The starting design is a nanobody modelled against a selenoprotein from Sulfolobaceae. Its three CDR loops and part of its framework rest on two helices of the target and the loops that follow them.

Target: MHSVKIVYCRPCGYLDRAINLARDILAYFENVEVTLEQGKNGIFDVYLNGELIFSRYQEKRFPEHEEILKQIGKKVIIS

Starting nanobody: QVQLQESGGGLVQAGGSLRLSCAASGNTGSIYSMGWYRQAPGKEREFVAGIIQDIISYADSVKGRFTISRDNAKNTVYLQMNSLKPEDTAVYYCAARLRGSPPAYWGQGTQVTVSS

Predicted starting complex, target first:
Amino acid sequence: MHSVKIVYCRPCGYLDRAINLARDILAYFENVEVTLEQGKNGIFDVYLNGELIFSRYQEKRFPEHEEILKQIGKKVIIS
Amino acid sequence: QVQLQESGGGLVQAGGSLRLSCAASGNTGSIYSMGWYRQAPGKEREFVAGIIQDIISYADSVKGRFTISRDNAKNTVYLQMNSLKPEDTAVYYCAARLRGSPPAYWGQGTQVTVSS
């Protein structure tokens, strides 16, 4: 079972973005669970198995769903 | 209950191209994912490219040079390798996983050798 965590700024209005990303992840990958964690201060971070794979702070943008799906895909082809 | 057969490996000069094929047989209707891995002498087996549904992923070292594709009617996955470099020399393995989290299935591998 692979684990994805999305930490999103609730007061910033990022909930819909987090939910839509989670929906796509669950639609494309079996054996993946997704956790949404409320945060603040403009955060939008995505973790795969505890490893940070995207940070809005670092990239200064929101992720495209395809780039996240491709990063997850690398790890789950055979596991 | 899936068998994977690779073909298309060989010797090629740097800058050249090669096309690998992986034909799946057996319980192919349950295939969840397929992909290519490679192993150079003295190194660990590494991910090269893979497909899950319509999501295609590549290792950074091959992006822009290699293309994975799939023919669902033939249950076959291809790896088009362009602009080959000596560091691409490895045994290339086809891998597949079935739905419901069974163990991965592996082909026997095909040697790709890129001479300078």

Residues are numbered sequentially along each chain, not by an antibody scheme. CDR2 lies against the target's Tyr28 and Lys70, CDR1 and CDR3 meet its Glu30, and framework residues cover its Lys74, Ile77 and Ile78. All structures and the effects of all changes are computed, not measured. Each design is compared with the parent sequence, the best one so far.

Problem 1. In CDR2, Gln53 hydrogen-bonds to the backbone of target Ala27 and packs on target Tyr28. In CDR3, Ala104 touches target Ile78. My colleague expects Q53L+A104V to bind more poorly. Do the predictions agree?

Solution. Yes, predicted binding is far weaker, and no reliable pose emerges. Leucine's side chain cannot hydrogen-bond, which may contribute, but the two changes cannot be judged separately.

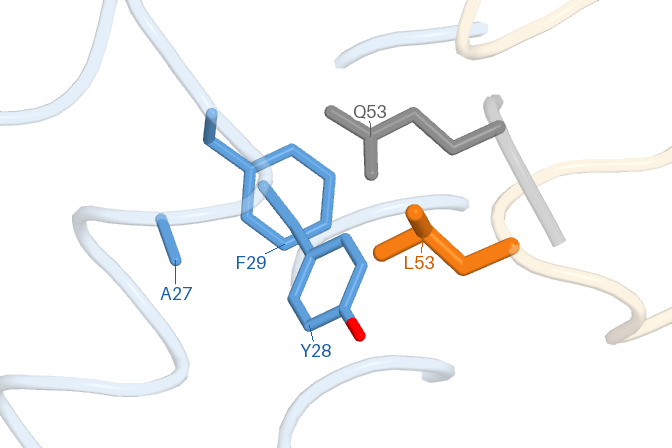
Q53L beside target Ala27, Tyr28 and Phe29, with the old side chain gray, the new one orange and the target blue. Throughout, dashed lines are the polar contacts of just the one model drawn; the text follows the consensus of the predictions, so the two can differ.

Problem 2. Tyr32 in CDR1 packs on target Glu30 and bonds to its backbone. Ile55 in CDR2 rests on target Tyr28, Leu69 and Lys70. What is your verdict on Y32P+I55T: a predicted help, a hindrance, or neither?

Solution. A severe hindrance, and the model cannot place the binder with confidence. Proline removes a ring and constrains the loop, while threonine brings polarity to a greasy patch. Either could be responsible.

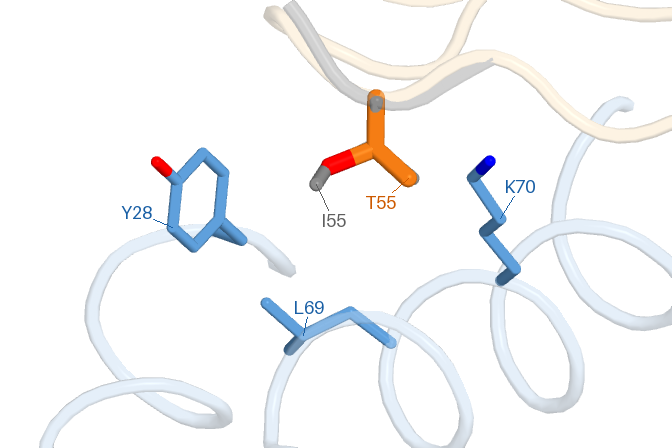
I55T, laid onto the parent's pose, with target Tyr28, Leu69 and Lys70.

Problem 3. Ile55 sits on that same patch, and Leu98 in CDR3 grazes target Glu30. Which way does predicted binding move with I55L+L98M?

Solution. Downward. Leu55 keeps target Tyr28 and Leu69 but trades Lys70 for Phe29, while Met98 still only grazes Glu30. Isoleucine's branching may fit better, though methionine could share the blame.

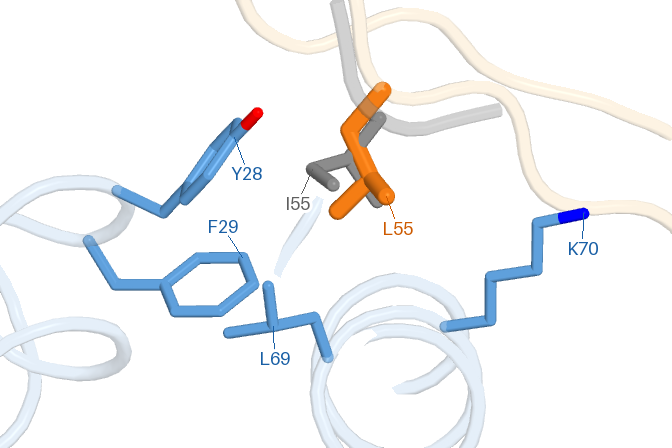
I55L with target Tyr28, Phe29, Leu69 and Lys70.

Problem 4. Ile52 in CDR2 packs on target Phe29, Val76 and Ile77. Would I52V strengthen the modelled grip?

Solution. Yes, and this design becomes the parent sequence. Valine keeps all three partners and the binder's Tyr37 gains target Ile77, although its Asp54 loses a hydrogen bond to target Tyr28. A smaller hydrophobic side chain may let the surfaces settle together.

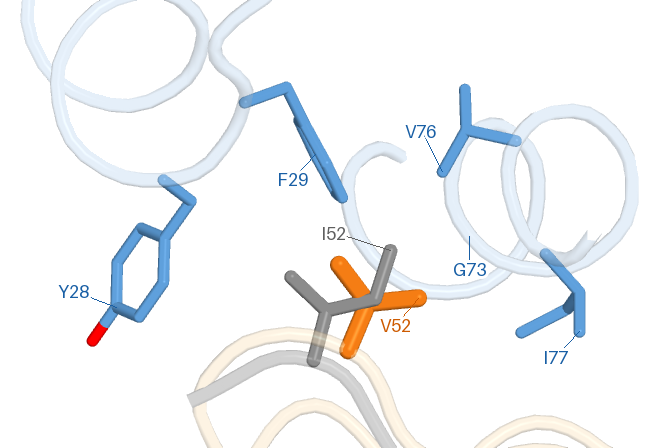
I52V with target Phe29, Val76 and Ile77.

Problem 5. The backbone of Ile56 in CDR2 hydrogen-bonds to target Lys70, and Arg99 in CDR3 brushes target Glu30. What happens to predicted binding with I56K+R99H?

Solution. It goes up, and both changes are kept. Lys56 hardly meets Lys70, but His99 packs on Glu30 and hydrogen-bonds to it. The binder's Gln53 gains bonds to the backbone of target Ala27 and Tyr28, while its Val52 leaves target Val76 and Ile77. Histidine's fit is a plausible cause, though it is not tested alone.

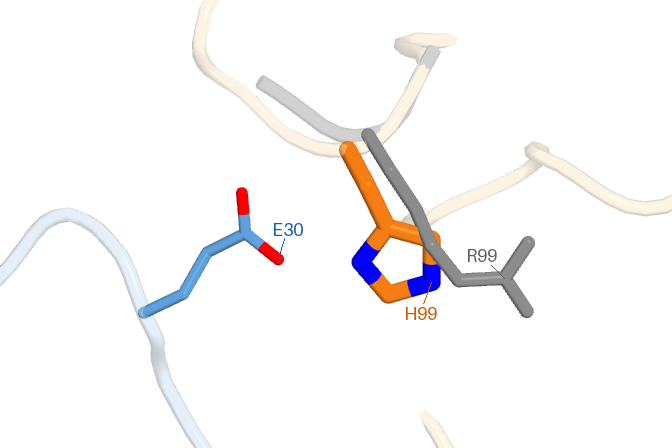
R99H beside target Glu30.

Problem 6. In this parent sequence, Asp54 again hydrogen-bonds to target Tyr28, and the backbone of Gly100 in CDR3 bonds to target Glu30. Is my colleague right to expect poorer binding from D54G+G100R?

Solution. Yes, the prediction is much poorer. Gly54 makes no lasting contact, and Arg100 keeps only the backbone bond, with no salt bridge. Moving glycine out of one loop and into another may disturb the shape of both.

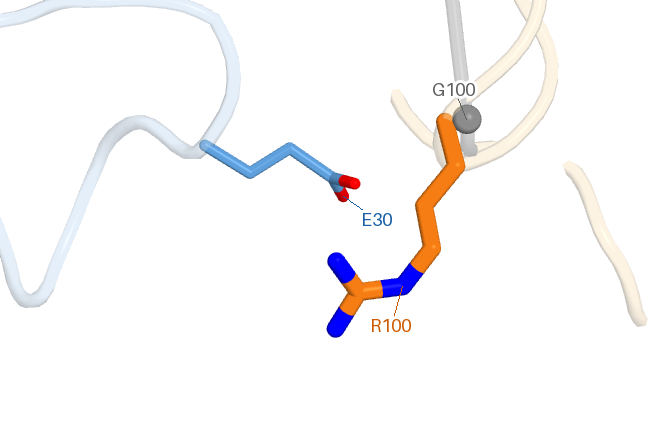
G100R beside target Glu30.

Problem 7. Ser33 in CDR1 packs on target Ile77 and hydrogen-bonds to its backbone. Is S33F predicted to help, hinder, or do neither?

Solution. It hinders greatly, leaving no dependable pose. A phenyl ring is probably too large for the space against Ile77.

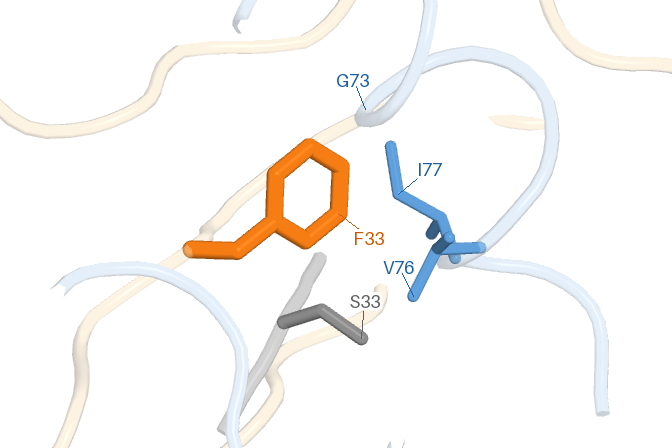
S33F with target Gly73, Val76 and Ile77.

Problem 8. Ser33 still holds target Ile77, and Ala104 touches target Ile78. In which direction does S33A+A104V move computed binding?

Solution. Upward, giving a new parent sequence. Ala33 only skims target Val76 and Ile77, while Val104 packs on Ile77 and the binder's Arg97 bonds to that residue's backbone. Serine's hydrogen bond thus appears dispensable, and valine may suit the hydrophobic surface. Its presence here also casts suspicion on Q53L in the first design.

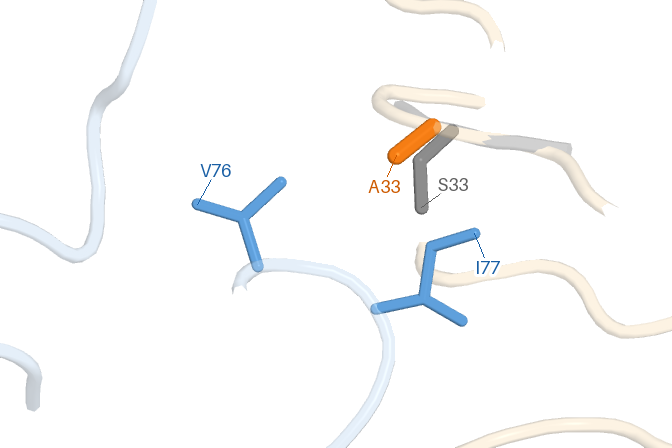
S33A with target Val76 and Ile77.

Problem 9. Gly35 in CDR1 lies just within reach of target Ile77, and Val52 packs on target Phe29. Would G35M+V52W tighten the predicted grip?

Solution. No, it weakens sharply, and no trustworthy pose is found. Both changes add bulk where room is probably scarce.

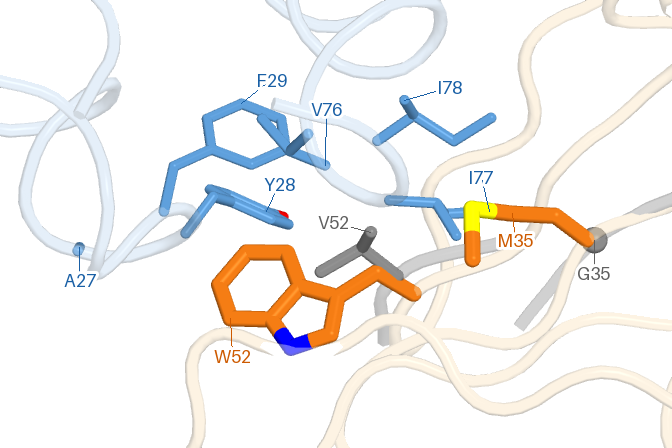
G35M+V52W, laid onto the parent's pose, near target Phe29, Val76 and Ile77.

Problem 10. Gln53 meets target Ala27 and Tyr28, and Ile55 meets target Tyr28, Leu69 and Lys70. What happens to modelled binding with Q53R+I55L?

Solution. It likely falls a long way. Yet Arg53 keeps glutamine's contacts, and Leu55 keeps isoleucine's and adds target Phe29, which the binder's Val52 gives up. The contacts do not explain so large a drop, though both designs containing Leu55 lose ground.

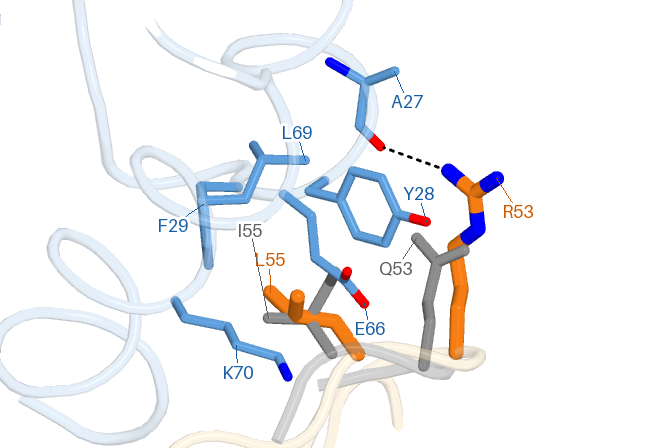
Q53R+I55L with target Ala27, Tyr28, Phe29, Leu69 and Lys70.

Problem 11. Ser57 in CDR2 bonds to the backbone of target Lys70 and nestles against that residue, Gly73 and Lys74. Val104 packs on target Ile77. My colleague expects S57D+V104Y to bind more poorly. What is your opinion?

Solution. Your colleague matches the prediction, which is far worse and offers no settled pose. Despite the nearby lysines, aspartate cannot normally donate a hydrogen bond to a backbone carbonyl as serine can. Tyrosine may also crowd Ile77.

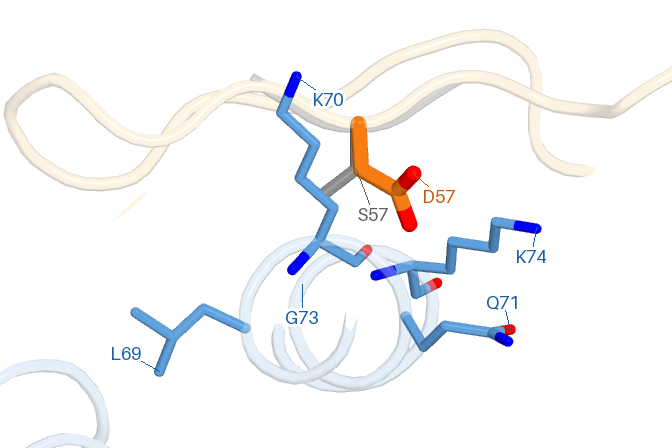
S57D, laid onto the parent's pose, with target Lys70, Gly73 and Lys74.

Problem 12. Gly35 grazes target Ile77, and Ser57 sits on the target helix from Lys70 to Lys74. What is the predicted verdict on G35D+S57G: help, hindrance, or neither?

Solution. A major hindrance, with the binder's placement left uncertain. Aspartate would put a charge beside a hydrophobic residue, and glycine removes serine's hydroxyl. Either may be costly.

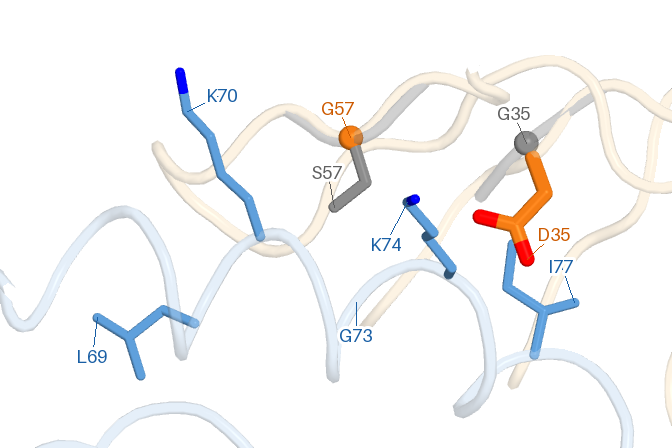
G35D+S57G, laid onto the parent's pose, near target Lys70, Gly73, Lys74 and Ile77.

Problem 13. Tyr32 now packs on target Phe29, Glu30 and Asn31, hydrogen-bonding to Asn31 and the Glu30 backbone. Leu98 brushes Glu30. Where does predicted binding go with Y32I+L98P?

Solution. Steeply downward. Ile32 scarcely reaches Glu30, and Pro98 has no stable contact. Losing tyrosine's network is a likely cause, and proline may also distort CDR3.

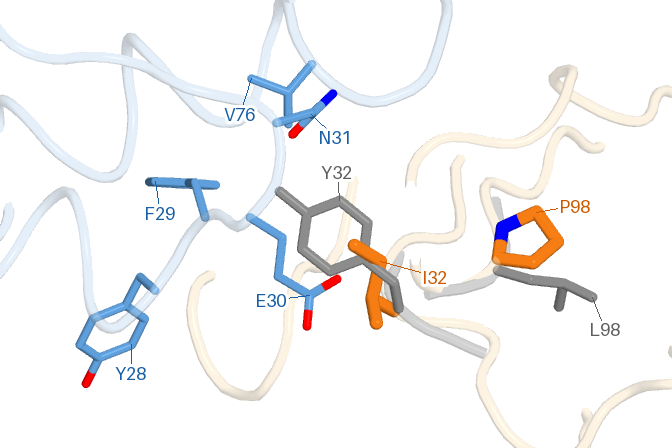
Y32I+L98P with target Phe29, Glu30 and Asn31.

Problem 14. Arg97 in CDR3 hydrogen-bonds to the backbone of target Val76 and Ile77. Would R97E strengthen the computed grip?

Solution. No, it weakens it. Glu97 instead packs on target Ile78 and bonds to its backbone, and the binder's Tyr37 gains bonds to the backbone of target Ile77 and Ile78. These evidently do not compensate. Arginine, a hydrogen-bond donor, probably suits the exposed carbonyls better than an acid does.

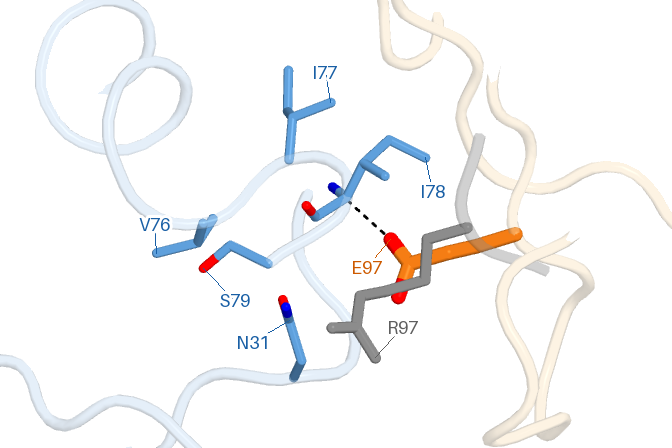
R97E with target Val76, Ile77, Ile78 and Ser79.

Problem 15. Tyr58 in CDR2 makes only glancing contact with target Lys74. What happens to predicted binding with Y58W?

Solution. It likely goes down. Trp58 skims target Lys70 and Lys74 without packing firmly on either. The contacts offer no clear reason for the loss.

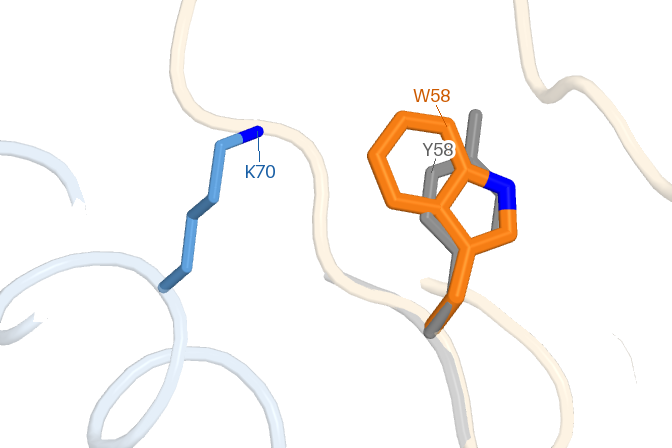
Y58W beside target Lys70.

Problem 16. Tyr32 spans target Phe29, Glu30 and Asn31. Is it true, as my colleague thinks, that Y32Q is predicted to bind more poorly?

Solution. Yes, it is. Gln32 packs on Glu30 and hydrogen-bonds to it, but misses both neighbours. This lone change suggests that polarity cannot replace the ring's broad coverage.

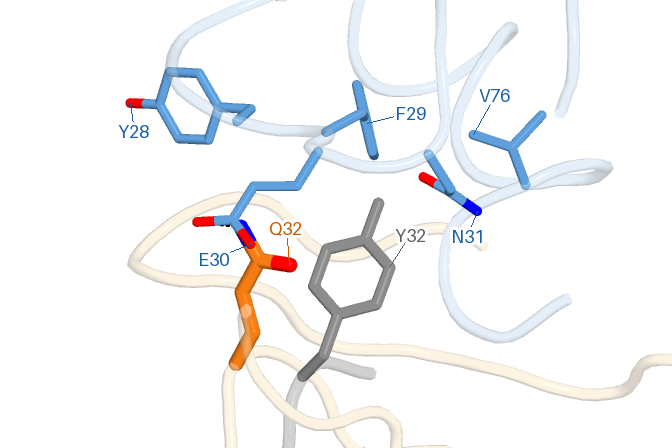
Y32Q with target Phe29, Glu30 and Asn31.

Problem 17. Gln53 bonds to the backbone of target Ala27 and packs on target Tyr28. His99 touches and bonds to target Glu30. Is Q53M+H99D a predicted help, a hindrance, or neither?

Solution. A hindrance. Met53 retains the packing but loses the bond, and Asp99 sets its negative charge beside that of Glu30. Both effects may contribute.

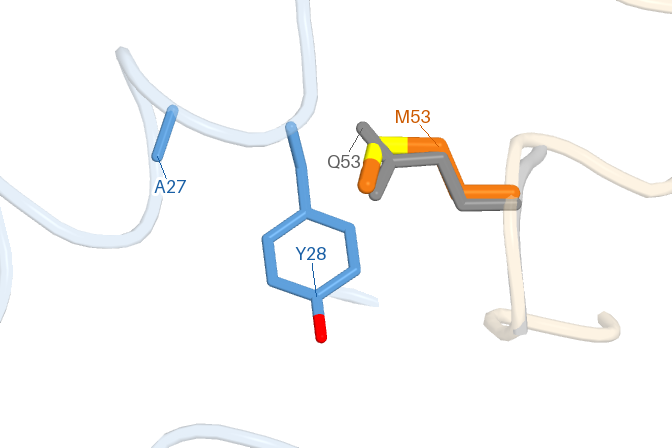
Q53M with target Ala27 and Tyr28.

Problem 18. Leu98 only just reaches target Glu30. Which direction does modelled binding take with L98H?

Solution. Downward. His98 has no persistent target contact. So small a difference in contacts explains little, but leucine may help shape CDR3.

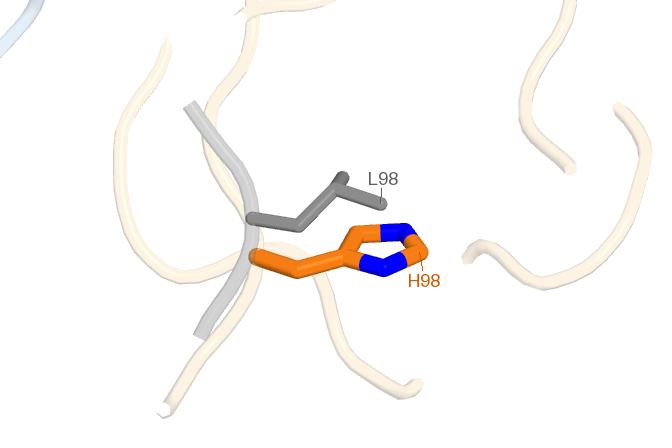
L98H, with no target residue near enough to be drawn.

The best design carries S33A+I52V+I56K+R99H+A104V. Its modelled interface is confident, and it is predicted to bind far better than the start.

Final nanobody: QVQLQESGGGLVQAGGSLRLSCAASGNTGSIYAMGWYRQAPGKEREFVAGIVQDIKSYADSVKGRFTISRDNAKNTVYLQMNSLKPEDTAVYYCAARLHGSPPVYWGQGTQVTVSS

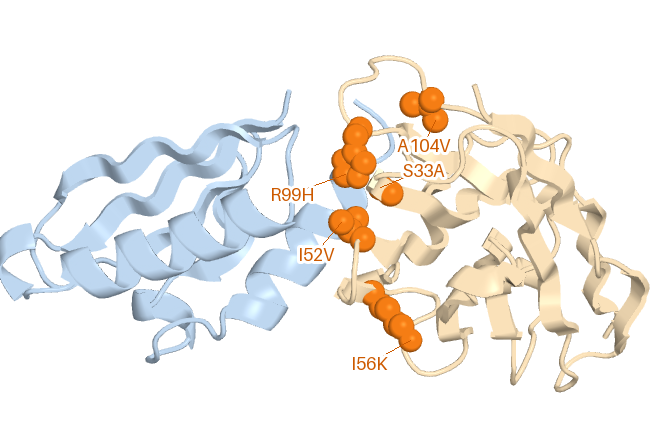
The whole final complex, with the target pale blue, the binder pale orange and the side chains that differ from the start as orange spheres.

Around the target's Phe29, Glu30 and Asn31, the predictions favor the binder's aromatic Tyr32, with His99 and the Gly100 backbone bonding to Glu30. Along the target's Ala27 and Tyr28, they favor polar Gln53 and Asp54, with branched, hydrophobic Ile55 reaching across to target Leu69 and Lys70. Small, hydroxyl-bearing Ser57 fits the target helix, and the binder's Phe47 and Asp60 meet target Lys74 through packing and a salt bridge. Near the target's C-terminus, Arg97 bonds to the backbone, while the binder's Tyr37, Val104 and Trp106 cover target Ile77 and Ile78.

The predictions also favor compact side chains at binder positions 33, 35 and 52, and keeping Tyr58 and Leu98. They argue against large rings at 33, 52 or 104, acids at 35, 57, 97 or 99, proline at 32 or 98, and leucine at 55. Many of these preferences rest on paired changes, so they are less certain than those tested singly.